The target is an NmrA-like family protein from Kriegella aquimaris.

Target sequence: MENYSRSKDTPTTYVHAAFHFENFLSFFPPMKLEDGTYGFGFPQGNTPLAALAIADLGGIVNAIFSNPSVYIGKLKGAVAEDLEPAKYAEIITRVLGKTIHYNHISREFFASLGFPGAEDLATQFTCNRLHILERKADLKSSHEMYPEIKGFEQWLTENKAAFAPFFQEQLTSKV

Starting minibinder: QRRIPFLGFNFTLKVSILPDGRRRLRIETPDGSVEVDLSNAPAGTVVLVDADGREYRIRFRPRQ

Folding the sequences together gives this model.
């Protein structure tokens, strides 16, 4: 990655957006397993997964524009929730009323799945595990900057109806 | 509205105030980037679109 110089003095704040809750509706929906339960899998192990609702990024950006002298020259992680993947699955299970498991799969296996972007997504999980260094501070400050930011359970409750198609019988044939 | 093809979830927003007071947002993803001027829009929206055509809206309020 090129190390960009700020010698031109454009007042800039850098915001890292991590995993977003909406991925549970798109890239990683609950899939029915052979035993009748549901699951999702990706190469995160038991490492906390820093996440937010992507729609809440607007509130973070608005907070920066409201207080530019506070944020100029800073790198800010946008994080509403930072839970182990199994904890996300527990929340999904409780809110949706279906048993959902998180399954770790290796980075190598995930990258080898052959769909467009598999290697890039594998790298993004590595980044979420290893390269979000100020996670506790970012979690706290994200909630301070934008008090309306949604935690995962709140977001999930508000989006519960969007998950309904994943629990219909015709989805059980996808392995 | 600006549309960016989107595959993945890590991206960087560069939030800048230009010398003339304009508010600039640059969104960088693995699949592309866009710059948006947020100074004068009643509500700015950037739409990320994944490989399946799903839309994810980032909404910004104008500042008074």
């Amino acid at each position: 990655m090129e190390n960009y110089s700020r010698s031109k003095d454009t007042p800039t704040t850098y915001v890292h957006a991590a995993f977003h809750f909406e991925n549970f509706l798109s890239f990683f929906p609950p899939m029915k397993l052979e035993d009748g339960t549901y699951g999702f899998g990706f190469p995160q192990g038991n490492t906390p997964l820093a996440a937010l609702a992507i729609a809440d990024l607007g509130g973070i950006v608005n907070a920066i524009f409201s207080n530019p002298s506070v944020y100029i020259g800073k790198l800010k992680g946008a994080v509403a929730e930072d839970l182990e993947p199994a904890k996300y699955a527990e929340i999904i299970t409780r809110v949706l009323g279906k048993t959902i498991h998180y399954n770790h799969i290796s980075r190598e296996f995930f990258a080898s799945l052959g769909f467009p972007g598999a290697e890039d997504l594998a790298t993004q999980f590595t980044c979420n595990r290893l390269h979000i260094l100020e996670r506790k501070a970012d979690l706290k400050s994200s909630h301070e900057m934008y008090p309306e930011i949604k935690g995962f359970e709140q977001w999930l409750t508000e989006n519960k109806a969007a998950f309904a198609p994943f629990f219909q019988e015709q989805l059980t044939s996808k392995v | 509205q600006r549309r960016i093809p989107f595959l993945g979830f890590n991206f960087t927003l560069k939030v800048s105030i230009l010398p003339d007071g304009r508010r600039r947002l640059r969104i960088e993803t693995p699949d592309g980037s866009v710059e948006v001027d947020l100074s004068n829009a009643p509500a700015g929206t950037v739409v990320l679109v994944d490989a399946d055509g799903r839309e994810y809206r980032i909404r910004f309020r104008p500042r008074q």

Every structure and outcome we discuss comes from a computed prediction of the interface, with nothing measured.

With N10V, the binder is expected to bind less tightly than the starting design, which remains our current lead. On the binder's second strand, valine keeps asparagine's contact and backbone hydrogen bond with target Q124, but the binder shifts position. The site may prefer a polar side chain, though these contacts don't explain the loss.

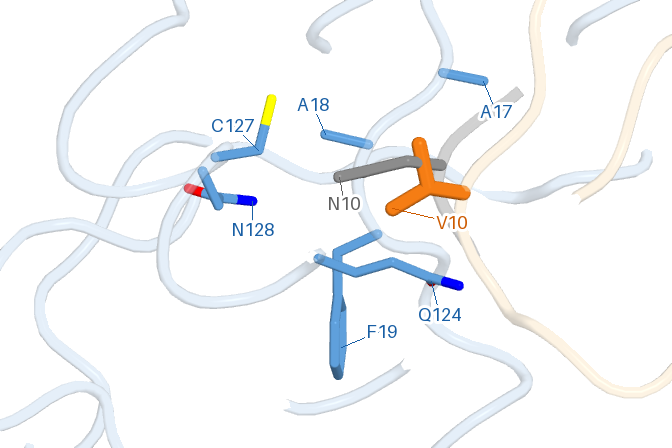
N10V near target A17, A18 and Q124, with the old side chain in gray, the new one in orange and target residues in blue. Here and below, any dashes link polar atoms that lie close in one sampled model; the text counts only contacts that most of the models share.

For F9M+Y56Q, the predicted verdict is an equivalent binder, so the lead stays. In a binder loop, methionine takes over phenylalanine's place against target F19, L121, Q124 and F125, trades N23 for F28, and adds backbone hydrogen bonds to H20 and Q124. On the sixth strand, glutamine touches target E22 and I54, just as tyrosine does.

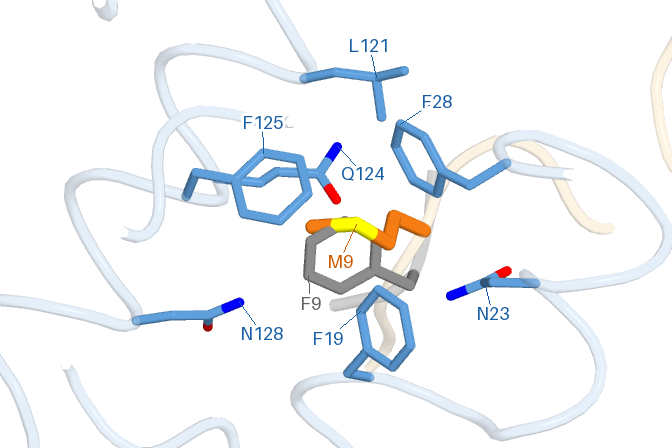
F9M among target F19, F28, L121, Q124 and F125.

The computed effect of V15F+Y56A is a large drop in target engagement, and the pair is discarded. In the lead, binder V15 on the second strand nestles against target V61, I64 and F65, while Y56 meets target E22 and I54. The variant cannot be placed reliably. Phenylalanine may be too bulky, alanine too small, or both.

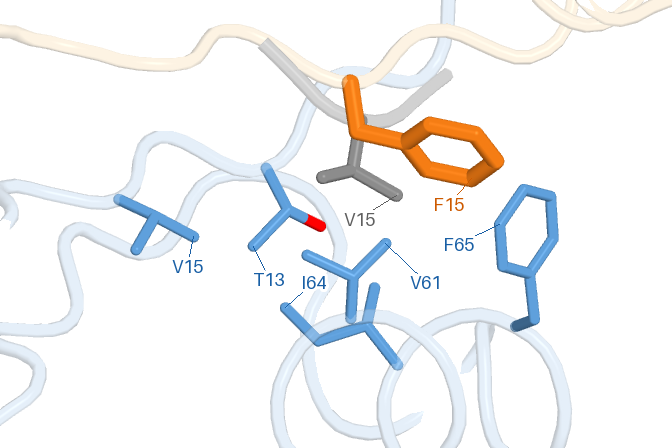
V15F beside target V61, I64 and F65.

The F11I variant is predicted to bind the target better, and it becomes the current lead. This second-strand position keeps its backbone pairing with target A17 and its contacts with I54 and L57, while its side chain exchanges A17 for H20. Elsewhere, binder F6 reaches target I54, and binder R54 hydrogen bonds to the backbone of target L25. Isoleucine is smaller and well suited to strands, which may let its neighbours settle closer.

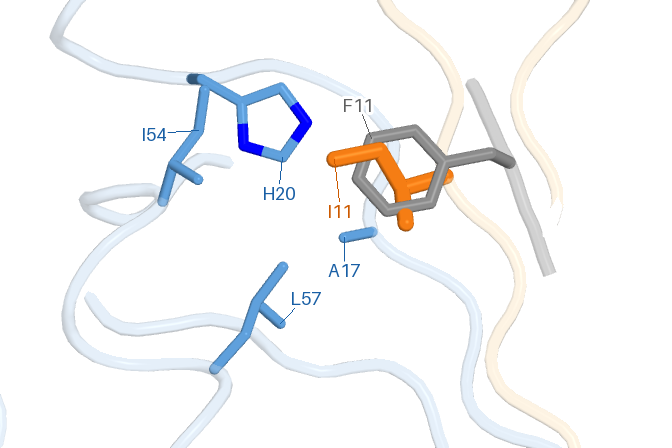
F11I with target A17, H20, I54 and L57.

If we make R59F, predicted affinity stays put, and so does the lead. This loop arginine only grazes target G58, and phenylalanine merely brushes G58 and G59. An aromatic ring presumably adds little when it has so little surface to cover.

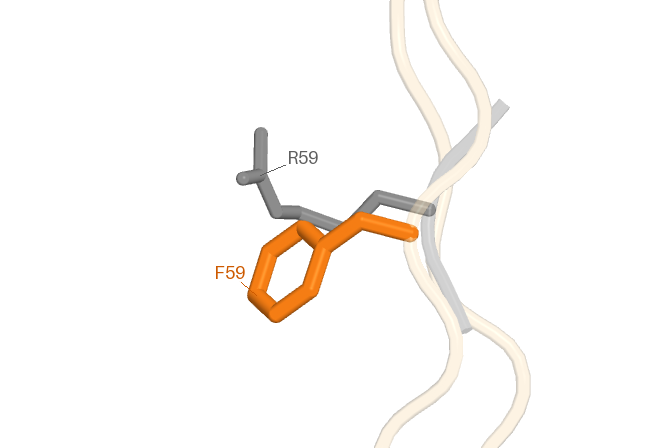
R59F, with no target residue near enough to be drawn.

Next to the current lead, F6Y+D50N is modelled to bind about equally well, and it is not kept. The binder does move, however. Loop residue 6 leaves target I54 for a patch including A18, V79 and R135, where the tyrosine hydrogen bonds to D138. Residue 50, on the fifth strand, loses a faint contact with target S26. Binder L7 gains target Q124, F125 and N128 as binder F9 loses part of its hold, so gains and losses may cancel.

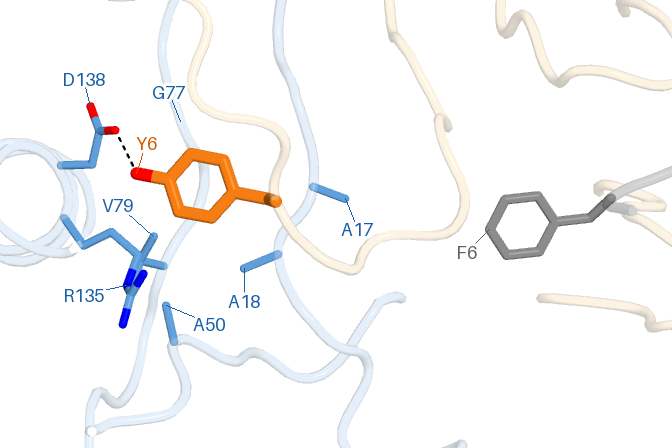
F6Y near target A18, V79, R135 and D138, with the old binder laid onto the new pose.

With T12Q+L13V, the binder is expected to bind far less tightly, so we keep neither mutation. Both sit on the second strand. In the lead, T12 only skims target V15 and H16, whereas L13 pairs with the backbone of target V15 and rests against that residue and L57. The variant has no dependable placement. Shortening the leucine is a plausible cause, but we cannot separate the two changes.

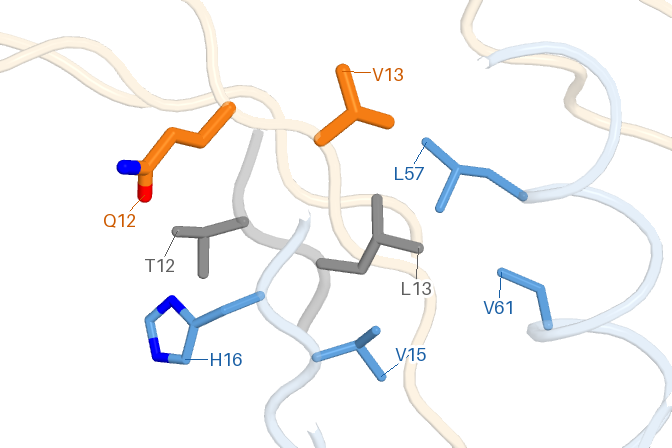
T12Q+L13V laid onto the earlier design's pose, near target V15, H16, L57 and V61.

For K14R, the computed verdict is a comparable binder, and the lead is unchanged. Lysine and arginine are both long and positively charged, and either one lies against target Y14 from the second strand. Binder F9 also picks up target N23, with no evident benefit.

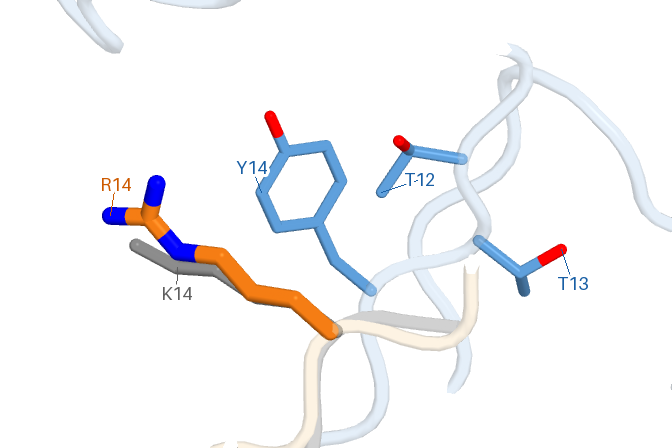
K14R beside target T12, T13 and Y14.

R54K+R61Q leaves predicted engagement about level with the current lead, which we retain. On the sixth strand, R54 touches target L25 and S26 and hydrogen bonds to the L25 backbone, while lysine hardly reaches that leucine. Loop residue 61 goes from a glancing contact with target N62 to a backbone hydrogen bond. Perhaps one offsets the other, or perhaps neither matters much.

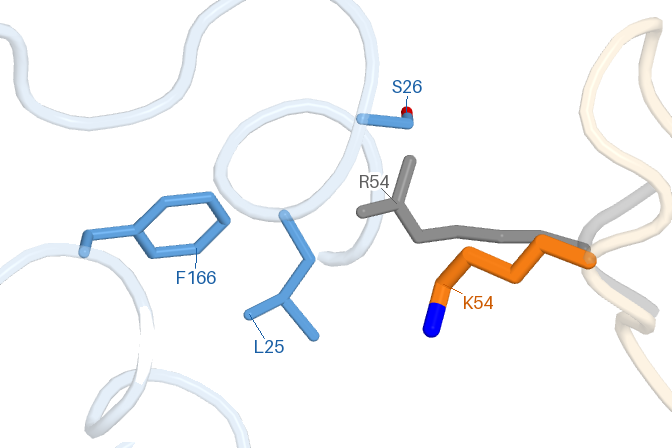
R54K near target L25, S26 and F166.

The F6Y variant, this time without D50N, is predicted to bind far worse and is dropped. Again the ring leaves target I54 for the patch around A18, V79 and R135 and hydrogen bonds to D138, and now the binder adopts a different pose. The added hydroxyl may favor a competing arrangement. These contacts don't explain why the same mutation is tolerated alongside D50N.

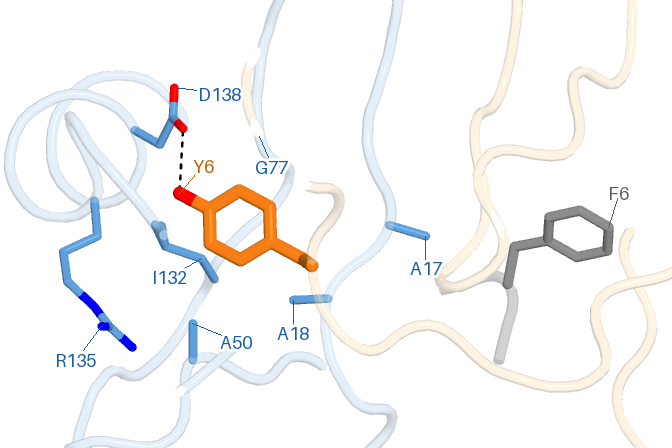
F6Y near target A18, G77, R135 and D138, with the old binder superimposed on the new pose.

If we make F9M+A51P, affinity is expected to rise, and both mutations enter the lead. Methionine keeps target F19, L121, Q124 and F125, but gives up A18, F28 and the backbone hydrogen bonds to H20 and Q124. Loop residue 51, with no stable partner as alanine, meets target F27 as proline, while binder R54 loses its bond to target L25. Proline may stiffen the loop and offer a nonpolar face to the ring, though neither mutation is tested alone.

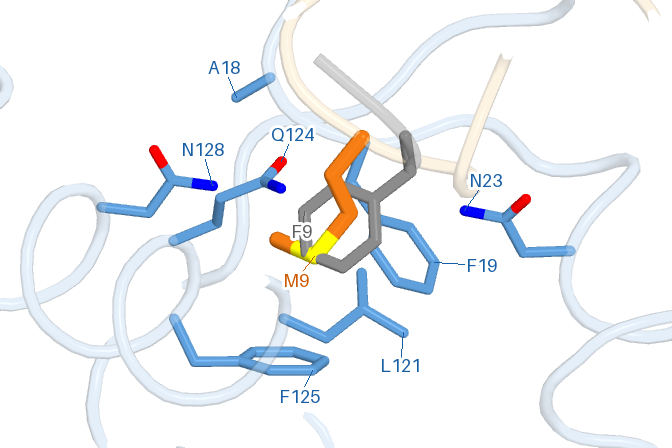
F9M surrounded by target F19, L121, Q124 and F125.

Next to the current lead, D52F is modelled to bind better, and we carry it forward. The loop aspartate has no lasting contact with the target, whereas phenylalanine lies against target F115 and P116. Burying a ring beside these nonpolar residues is a likely source of the gain. Binder P51 also reaches target P116, binder L7 meets target D120, and binder L25 meets target V61.

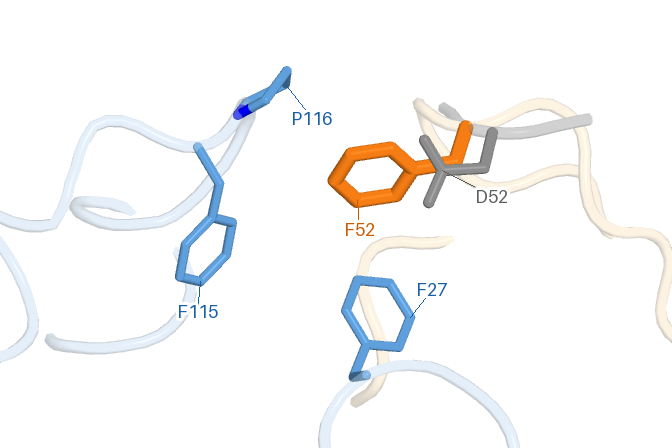
D52F with target F27, F115 and P116.

With R54L, the binder is expected to bind less tightly, so arginine stays. In the current lead, R54 touches target S26 and hydrogen bonds to its backbone. Leucine keeps the contact, but its side chain cannot make that bond. Other contacts rearrange too: binder F52 trades target P116 for F27, and binder D50 gains a hydrogen bond to target S26. Since lysine is tolerated in the earlier pair, the site may favor a long, positive side chain more than any particular bond.

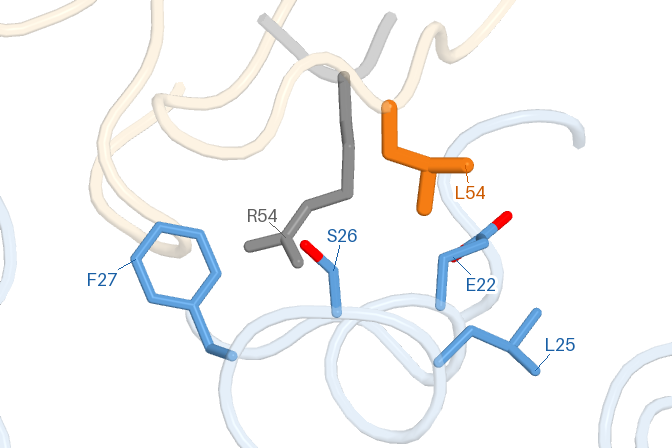
R54L beside target E22, L25, S26 and F27.

For F6G, the predicted verdict is a severely impaired binder, and the lead stands. Phenylalanine here lies against target H20 and I54, while glycine holds on to neither. The binder shifts, its I11 loses target H20 and L57, and its L13 loses side-chain contact with target V15. The ring seems to brace the neighbouring strand, and glycine's flexibility may add to the damage.

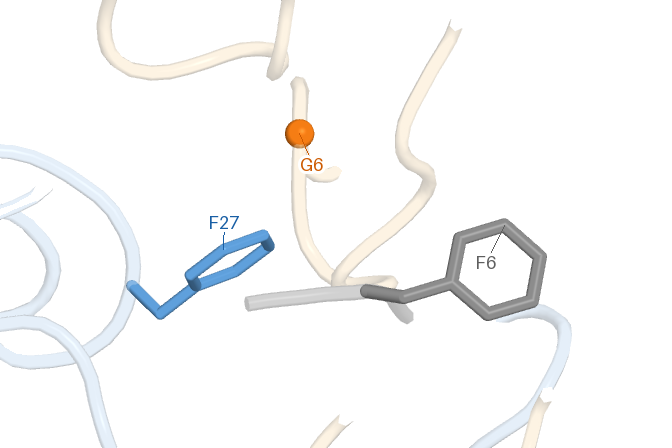
F6G near target F27, with the old binder laid onto the new pose.

The computed effect of V15L+P30R is improved engagement, making this variant the current lead. Leucine preserves the backbone pairing with target T13 and the contacts with I64 and F65, and extends to V61. In a loop, P30 only grazes target Q124, whereas arginine forms a salt bridge with target D120. Elsewhere, binder I11 regains target I54 and binder R23 hydrogen bonds to the backbone of target F65, though binder L13 loses target L57. Fuller packing and charge pairing could both contribute.

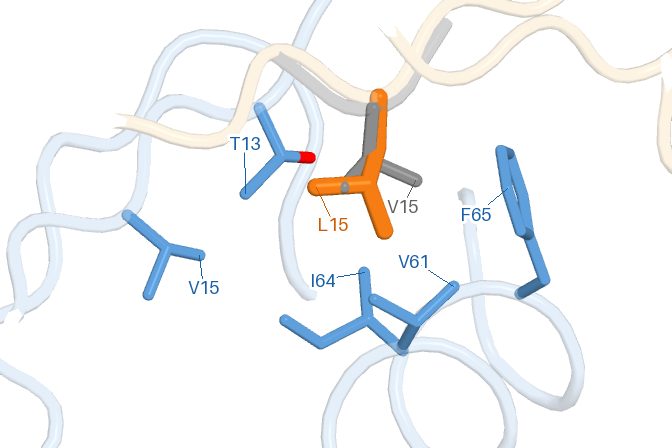
V15L with target T13, V61, I64 and F65.

The R23Y variant is predicted to bind the target far worse, and it is set aside. From the third strand, arginine lies along target F65 and hydrogen bonds to its backbone. With tyrosine, no reliable complex emerges. A rigid ring probably cannot reproduce arginine's combination of flexible reach and hydrogen-bonding tip.

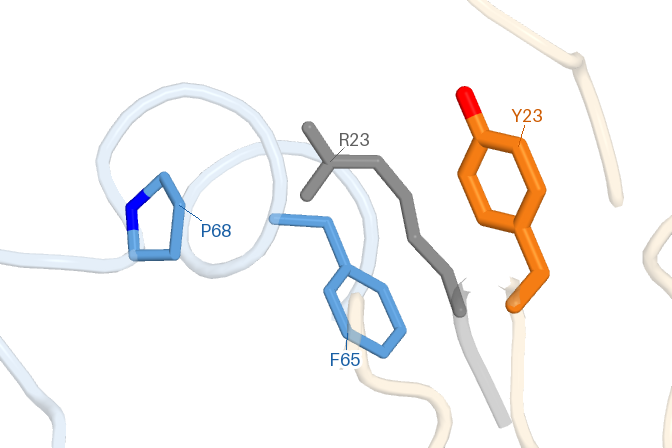
R23Y laid onto the earlier design's pose, near target F65 and P68.

The best design overall therefore carries F9M+F11I+V15L+P30R+A51P+D52F. It is predicted to bind far better than the start, with a confidently modelled interface.

Final sequence: QRRIPFLGMNITLKLSILPDGRRRLRIETRDGSVEVDLSNAPAGTVVLVDPFGREYRIRFRPRQ

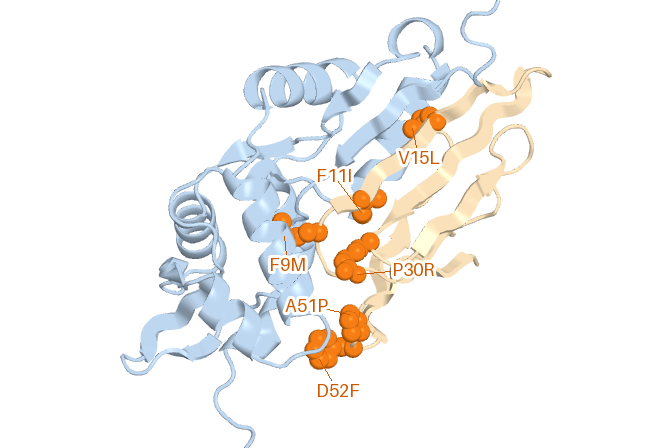
The whole final complex, with the target in pale blue, the binder in pale orange and side chains that differ from the start as orange spheres.

So what does this target want? The predictions favor a binder strand, residues 10 to 17, whose backbone pairs along target P11 to A18. On that strand they prefer asparagine to valine at 10 and isoleucine to phenylalanine at 11. The best design has medium-sized aliphatic residues at 13 and 15, the latter facing target V61, I64 and F65.

Around the strand, they favor phenylalanine at binder 6 against target H20 and I54, methionine or phenylalanine at 9 near target F19 and F125, and a nonpolar ring at 52 against target F115 and P116. Arginines at binder 23 and 54 suit the target backbone at F65 and S26. Proline at 51 and an arginine at 30, facing target D120, also belong to the best design, although each arrives with another mutation.

The predictions argue against glycine at binder 6, tyrosine there on its own, tyrosine at 23 and leucine at 54, as well as the pairs V15F+Y56A and T12Q+L13V. Broadly, they favor adding nonpolar surface where the target offers a nonpolar partner, while keeping polar side chains where it offers hydrogen bonds.